The target was a response regulator from Burkholderiales, possibly a single domain of it.

Target sequence: MSTPISPSEPALRVGVVEDDMASRDTFVAMIGAQPDLALAMVAASCTEALDLLPQAPMDVLLVDLGLPDGSGLDVIRAARVQWPDCGILVSTIFGDEDHVLRSIEAGAMGYLLKDVSAAELAQEIRSLHAGGSPISPMVARKILARAAASLLPA

Starting minibinder: HNESSEEKAEELAELKEQLRELIDRARNIFRENEGVEDPEALEEVYQEVQKLMYQIFKTIQKILRLQ

The predicted pose of the binder on its target:
């Protein structure tokens, strides 16, 4: 017996903020290929994302923290204010250690590497929307090392 | 500034001890599953890590908001 689907569309609305064209085009193509996902917003910069956000209701935001004209943290904070139920998935973790911890403070709950497969990306978007914290063990180990070094000094 | 710096410091110390315990648990999971290549076993490790990372992220958020 299938569970009834609410009147809302089953497609999850996904925003993508990524300055690297190859990564951005790859994410856009991967998301567009999934019948249960839809692009809500595609931005290449902090300024562009902030301009588009108010008119782009979204369920998940995939964001690069290192943007050419600002920080992805500003986009995360704006998205959390505008769309409080939006899940935040960060696509880069090896920038400044402070940026990773600040992204957690801002509300990021999922992390992935940019070379993620299409199936893995889709699974992580769905998991995050369902209230999970998707993260590979390798990325998790690196985040934990940074958190321990910064917050739990010997 | 708040009324009790000692109460804030005690709460922060408790949160940091909680974070240490959670990180130790996560590191044990990684150590115990080193070299596992079976896809079904890896999926179980992945799900266990995700649940623990949720708790870790929430604990980090509380620490950072107090500091």
């Amino acid at each position: 017996m299938s569970t009834p689907i609410s009147p809302s569309e089953p497609a999850l609305r996904v925003g993508v903020v990524e300055d690297d064209m190859a990564s951005r085009d790859t994410f856009v193509a991967m998301i567009g290929a999934q019948p249960d996902l839809a692009l809500a917003m595609v931005a290449a910069s902090c300024t562009e994302a902030l301009d588009l956000l108010p008119q782009a209701p979204m369920d998940v935001l995939l964001v690069d923290l290192g943007l050419p004209d600002g920080s992805g943290l500003d986009v995360i904070r704006a998205a959390r204010v505008q769309w409080p139920d939006c899940g935040i998935l960060v696509s880069t973790i090896f920038g400044d250690e402070d940026h990773v911890l600040r992204s957690i403070e801002a509300g990021a709950m999922g992390y992935l590497l940019k070379d993620v497969s299409a199936a893995e990306l889709a699974q992580e978007i769905r998991s995050l929307h369902a209230g999970g914290s998707p993260i590979s063990p390798m990325v998790a180990r690196k985040i934990l090392a940074r958190a321990a070094a910064s917050l739990l000094p010997a | 500034h708040n009324e009790s710096s000692e109460e804030k410091a005690e709460e922060l110390a408790e949160l940091k001890e909680q974070l240490r315990e959670l990180i130790d648990r996560a590191r044990n999971i990684f150590r115990e599953n080193e070299g596992v290549e079976d896809p079904e076993a890896l999926e179980e490790v992945y799900q266990e890590v995700q649940k623990l990372m949720y708790q870790i992220f929430k604990t980090i958020q509380k620490i950072l908001r107090l500091q």

Every structure and binding outcome here was predicted by computation, and none was measured.

In the starting design, F30L+Y46F+M53L was predicted to be very unfavorable to binding. On the binder's second helix, Met53 had lain against target Ile135, Ala140 and Leu144, and the shorter, branched leucine no longer reached Ala140. Binder Phe46 only grazed target Ile135, and binder Gln50 lost its hydrogen bond to target Ser127. Leu30 kept its partners, so the cost probably arose on the second helix.

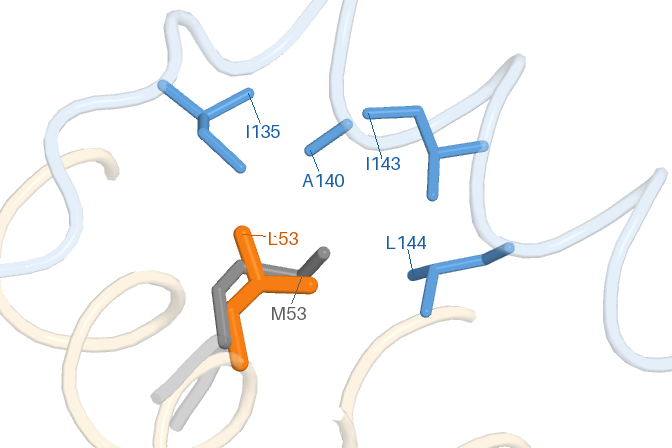
M53L near target Ile135, Ala140 and Leu144, with the old side chain gray, the new one orange and the target's residues blue. The close-ups each come from a single predicted structure, whose polar contacts are dashed; the discussion ignores those that don't recur across predictions.

As a variant of the starting design, I23L+Q50M+Y54W was a weaker binder in the prediction. Binder Leu23 kept the contacts with target Leu144 and Ala148. Binder Met50 and Trp54 both reached the target's loop at Gly132, and each made a hydrogen bond to its backbone, but Met50 gave up the bond to Ser127. The added contacts may not have repaid that polar loss.

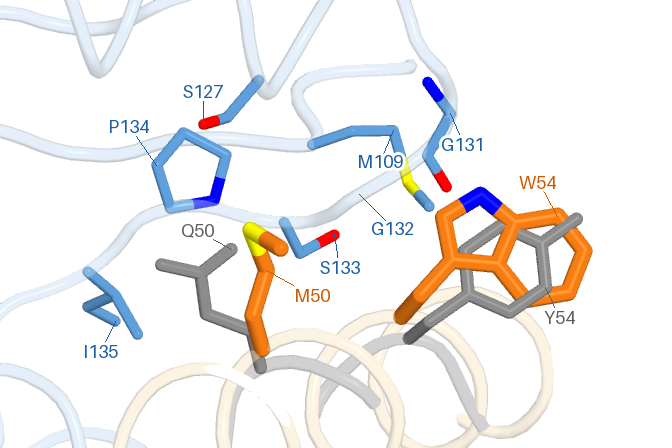
Q50M and Y54W beside target Ser127 and the Gly131 to Pro134 loop.

Modelled binding by the L19I+R20I+V49W variant trailed that of the starting design by a wide margin. Binder Trp49 covered target Ile135, Pro137 and Ala140, where valine had made little contact. However, binder Ile19 lost target Leu151, and binder Ile23, Phe30 and Leu64 each lost a partner. Such scattered losses suggest that the bulky ring or the new isoleucines shifted the helices.

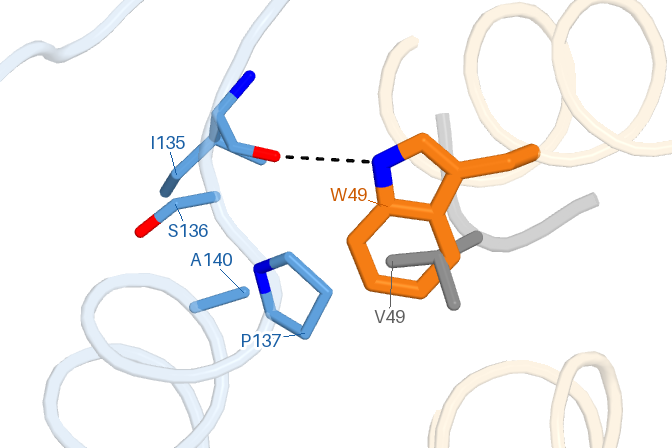
V49W beside target Ile135, Pro137 and Ala140.

The R20E+A26K+R27K+I60M variant was predicted to bind far less strongly than the starting design, and no reliable complex emerged. Binder Ile60 had sat among target Leu101, Ile104 and Leu151, and binder Ala26 at the edge of target Leu144. A charged lysine or flexible methionine might fit these nonpolar sites poorly, though no edit could be singled out.

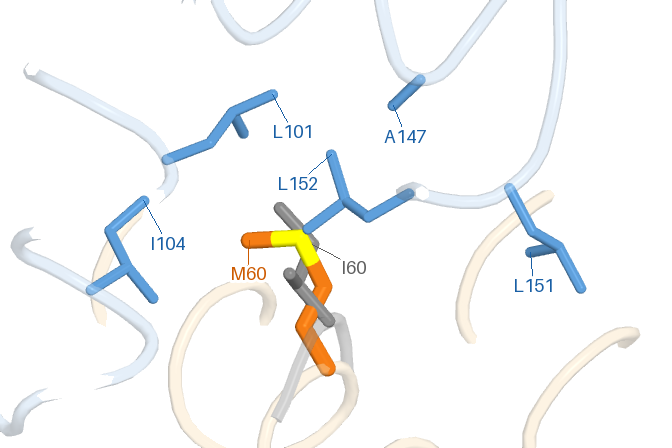
I60M among target Leu101, Ile104 and Leu151.

The L19I+Q50W+Q61L variant's affinity was estimated to be much lower than the starting design's. Its placement was uncertain, leaving only the old contacts to interpret. Binder Gln50 had hydrogen-bonded to target Ser127, and binder Gln61 to the backbone of target Ile104. Leucine cannot make such a bond, and tryptophan would struggle to copy glutamine's geometry.

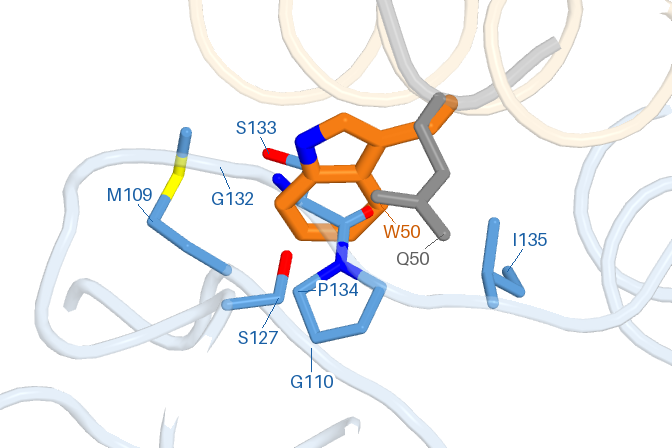
Q50W near target Ser127, Ser133 and Pro134, with the variant laid onto the earlier design's pose.

Placed in the starting design, L19F+F30V+Q61F appeared strongly unfavorable to predicted binding, and the binder's position was again unresolved. The edits removed the amide with which binder Gln61 bonded to target Ile104, shrank the side chain facing target Pro137 and Arg141, and enlarged the one facing Leu151 and Leu152. Any of these could have contributed.

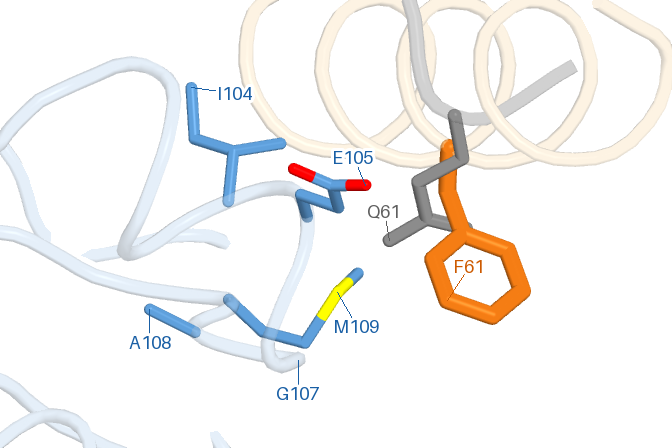
Q61F near target Ile104, Glu105 and Met109.

As a variant of the starting design, Y54H+L64F was computed to be a stronger binder. Binder Tyr54 had simply rested on target Met109, whereas the smaller histidine also hydrogen-bonded to Ser133 and the backbone of Gly131. Binder Phe64 traded target Leu101 for Leu151. Histidine's fit to the polar loop and the larger ring at 64 may have outweighed the hydrogen bonds lost by binder Gln50 and Arg65. Both edits were carried forward.

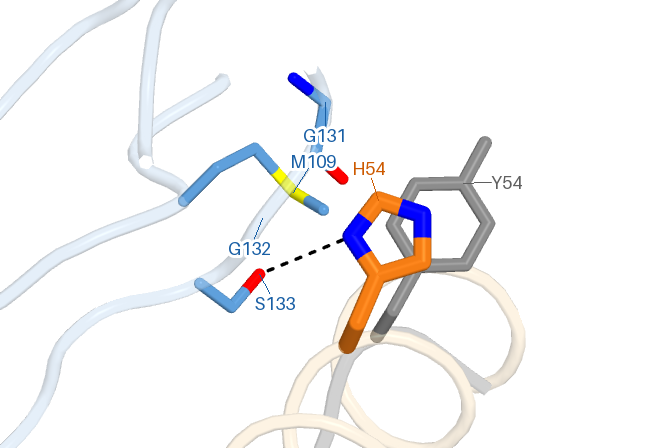
Y54H beside target Met109, Gly131 and Ser133.

Predicted binding by the F30I+E40V+F57I variant resembled that of the best design so far. Binder Ile30 kept only target Pro137. Binder Ile57 retained target Ile104 and Met109 but lost Tyr111, Ser133 and Ile143, while binder position 40 stayed off the interface. Neither aromatic ring seemed essential, but the edits were not kept.

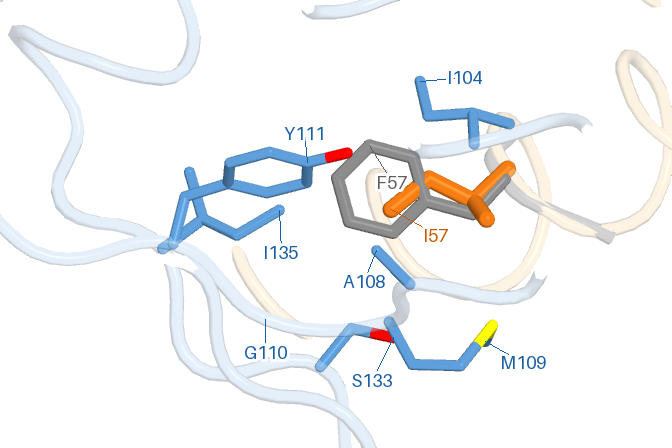
F57I near target Ile104, Met109, Tyr111 and Ser133.

The R27Q+F30I+F57I+F64L variant was expected to bind about as strongly as the best design so far. The two isoleucines shed the same contacts as before, and binder Leu64 lost target Leu151. Binder Gln27 settled against target Leu144, which arginine had only brushed, perhaps offsetting those losses.

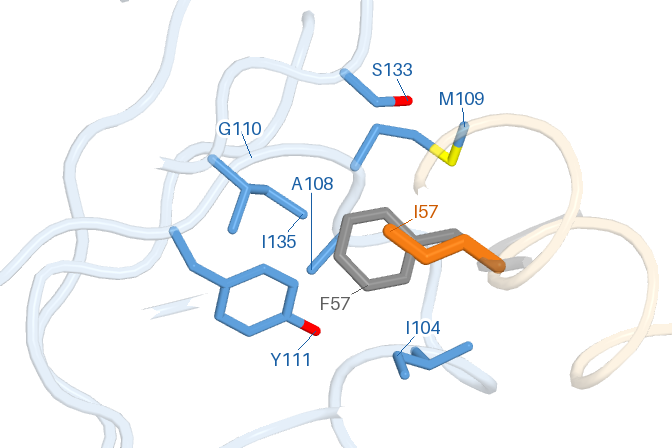
F57I beside target Ile104, Ala108 and Met109.

The R20K+I23V+I56V+F64R variant's affinity was estimated to be far below that of the best design so far. Binder Arg64 formed a salt bridge with target Glu105 but left Leu151. On the first helix, binder Lys16, Leu19 and the new Lys20 were all out of contact with target Leu152. The salt bridge and some new loop contacts apparently could not replace this nonpolar burial.

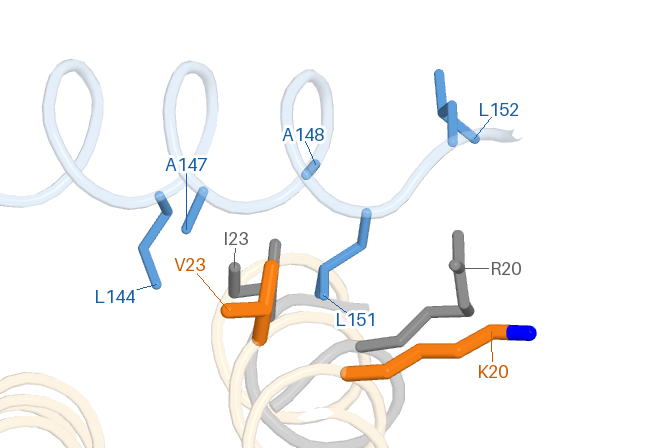
I23V and R20K near target Leu144, Ala148, Leu151 and Leu152.

When placed in the best design so far, E3M+I56V+F57V was predicted to favor binding. Binder Val57 kept only target Ile104 and Met109, yet binder Val56 met Leu144 more fully, Ile60 gained Ala147, and Phe64 gained Leu101. Smaller side chains may have let the second helix seat more closely, although I56V had also appeared in the preceding, weaker variant. Binder Met3 had no lasting target contact. All three edits were carried forward.

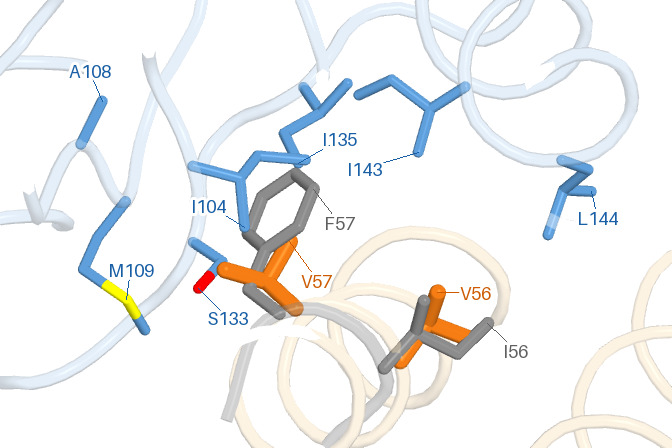
F57V and I56V near target Ile104, Met109 and Leu144.

As a variant of the best design so far, R27F+Y46W+H54L+V56F was a much weaker binder in the model. Binder Leu54 could not keep histidine's hydrogen bond to target Ser133. Binder Phe27, Trp46 and Phe56 all added contacts, but binder Met53, Ile60 and Phe64 lost target Ile143, Ala147 and Leu101, respectively. Phe56 now lay against Ile143 and Ala147 itself, so it may have displaced its neighbors.

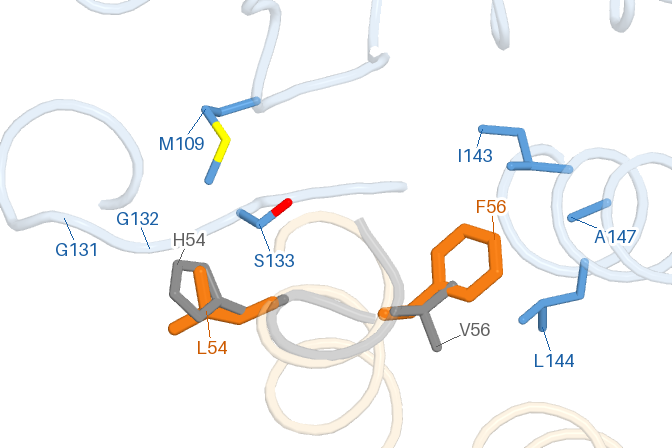
H54L and V56F near target Ser133, Ile143, Leu144 and Ala147.

Computed binding by the K16R+R27E variant was similar to that of the best design so far. Binder Arg16 stayed against target Leu152 and added a hydrogen bond to the backbone of Leu151. Binder Glu27, like the arginine it replaced, only skimmed the target. Either both edits mattered little or they cancelled, and the pair was not kept.

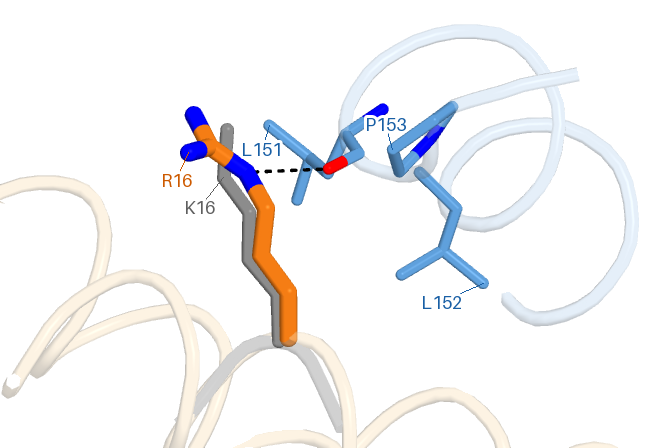
K16R beside target Leu151, Leu152 and Pro153.

The K16R+E21A+I29H+V49L variant was predicted to bind more strongly than the best design so far. Binder Arg16 again bonded to the backbone of target Leu151, while binder Ala21 and His29 made no stable target contact. Binder Leu49 reached target Pro137, where valine had only grazed Ala140. Since K16R had brought no gain alongside R27E, this modest nonpolar extension was a plausible contributor, though it was never isolated. All four edits were carried forward.

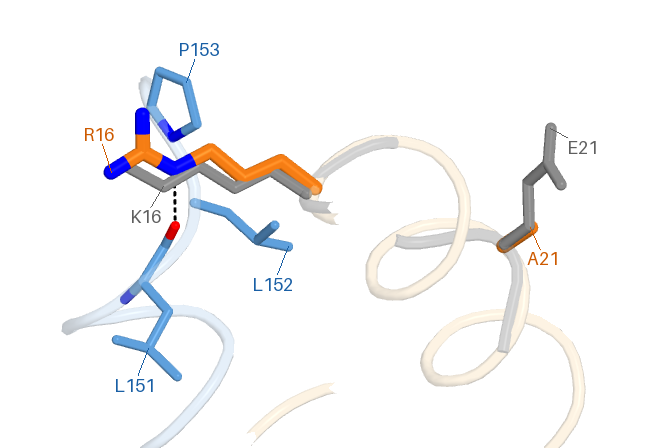
K16R and E21A, with target Leu151, Leu152 and Pro153.

The R20Y+I23M+H54Q+V56W variant's estimated affinity was much lower than that of the best design so far, with no dependable binding arrangement. Binder Ile23 and Val56 had both rested on target Leu144, and a longer chain and a large ring may have crowded that site. The edits also replaced the binder histidine that bonded to target Ser133.

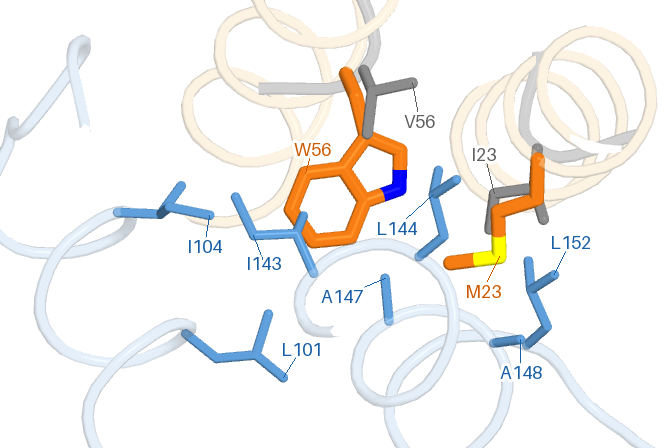
I23M and V56W near target Leu144, Ala147 and Ala148, with the variant laid onto the earlier design's pose.

In the best design so far, E6A+Y46R seemed inconsequential for predicted binding and was not kept. Binder position 6 lay away from the target. Binder Arg46 largely gave up tyrosine's contact with target Pro137, perhaps at little cost because binder Phe30 and Leu49 also covered that proline.

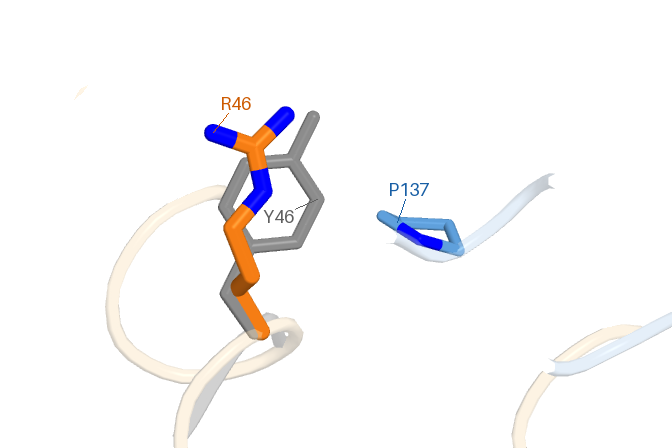
Y46R beside target Pro137.

As a variant of the best design so far, Y46L+M53Q+V56A+Q61N was predicted to be a far weaker binder, and it could not be placed with confidence. Binder Gln53 put a polar amide where methionine had met target Ile135, Ala140, Ile143 and Leu144. Binder Ala56 offered less surface to Leu144, and Asn61 may have been too short to reach the backbone of target Ile104.

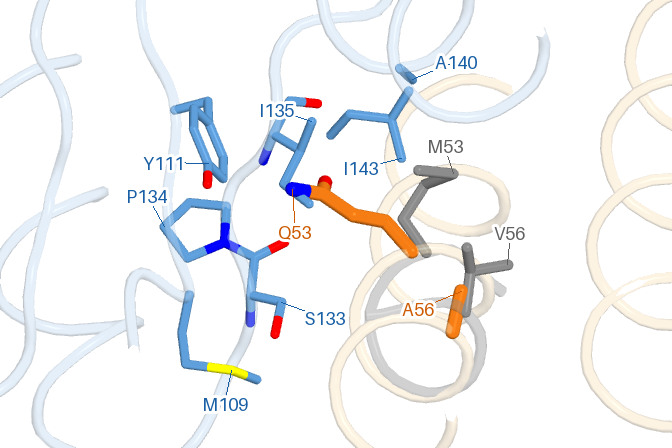
M53Q and V56A near target Ile135, Ala140 and Ile143, with the variant laid onto the earlier design's pose.

Modelled binding by the L19F+R27S+F64L variant trailed that of the best design so far. Binder Phe19 left target Leu151 for Ala147 and Ala148, while binder Ile23 lost both alanines and Leu144, suggesting that the ring pushed it aside. Binder Ser27 fell out of contact, and binder Leu64 no longer reached target Leu101.

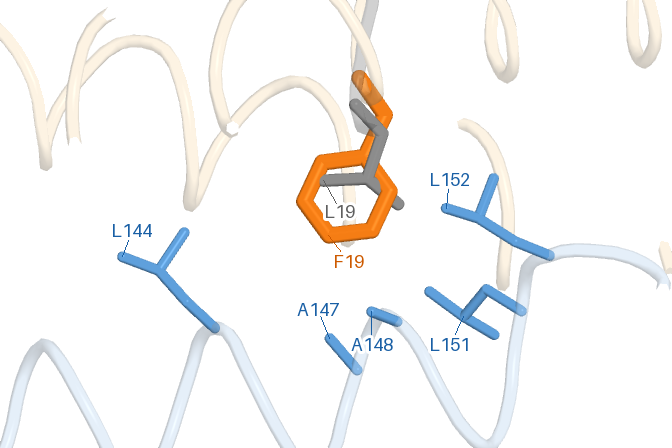
L19F near target Ala147, Ala148, Leu151 and Leu152.

The F30W+Q50P+M53I+K58E variant was expected to bind much less strongly than the best design so far. Binder Ile53 lost target Ile143, Trp30 lost Leu144, and Glu58 drew away from Met109. Binder Pro50 lost target Pro134 and, lacking a backbone NH, may also have distorted the second helix.

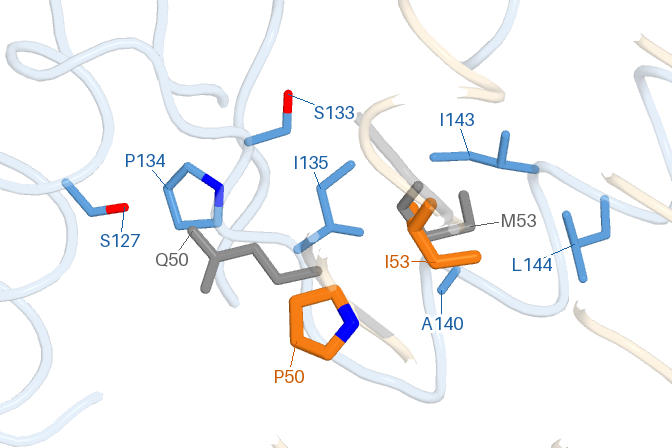
M53I and Q50P near target Pro134, Ile135, Ile143 and Leu144.

The best design overall carried E3M+K16R+E21A+I29H+V49L+Y54H+I56V+F57V+L64F. It was predicted to bind far better than the starting design, with a confidently modelled interface.

Final sequence: HNMSSEEKAEELAELREQLRALIDRARNHFRENEGVEDPEALEEVYQELQKLMHQVVKTIQKIFRLQ

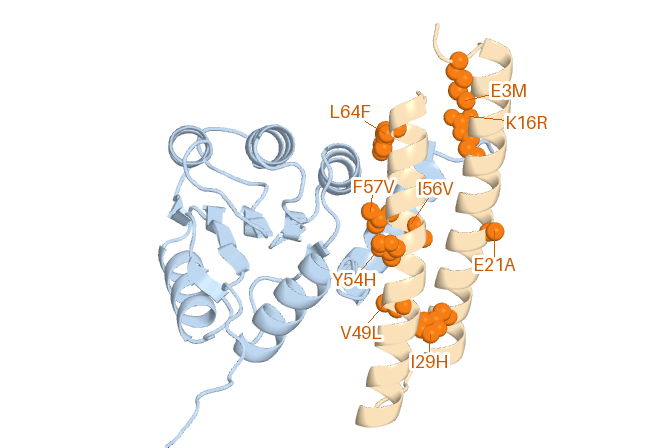
The final complex, with the target pale blue, the binder pale orange and side chains that differ from the start as orange spheres.

The predictions favored two binder helices covering the target's nonpolar surface with closely fitting side chains. Because edits always came in groups, each preference is an inference. On the first helix, binder Leu19 and Ile23 covered the target from Leu144 to Leu152, with Arg16 and Arg20 at the Leu152 end and Phe30 over Pro137. On the second, the flexible, nonpolar Met53 reached target Ile135, Ala140, Ile143 and Leu144, and every variant replacing it was predicted to be far weaker. The models also favored leucine at binder position 49, small valines at 56 and 57, isoleucine at 60, and phenylalanine at 64 against target Leu101 and Leu151.

Polar side chains were favored beside the target's loop and exposed backbone: binder His54 bonding to Ser133, Gln61 to the backbone of Ile104, and Gln50 lying against Pro134. Binder positions 27, 30 and 46 tolerated some substitutions. The predictions argued against large rings at binder positions 19, 49 and 56, charge at 64, proline at 50, and the loss of hydrogen bonding at 54 or 61. Added contacts were no guide to predicted binding when they came at the expense of neighboring ones.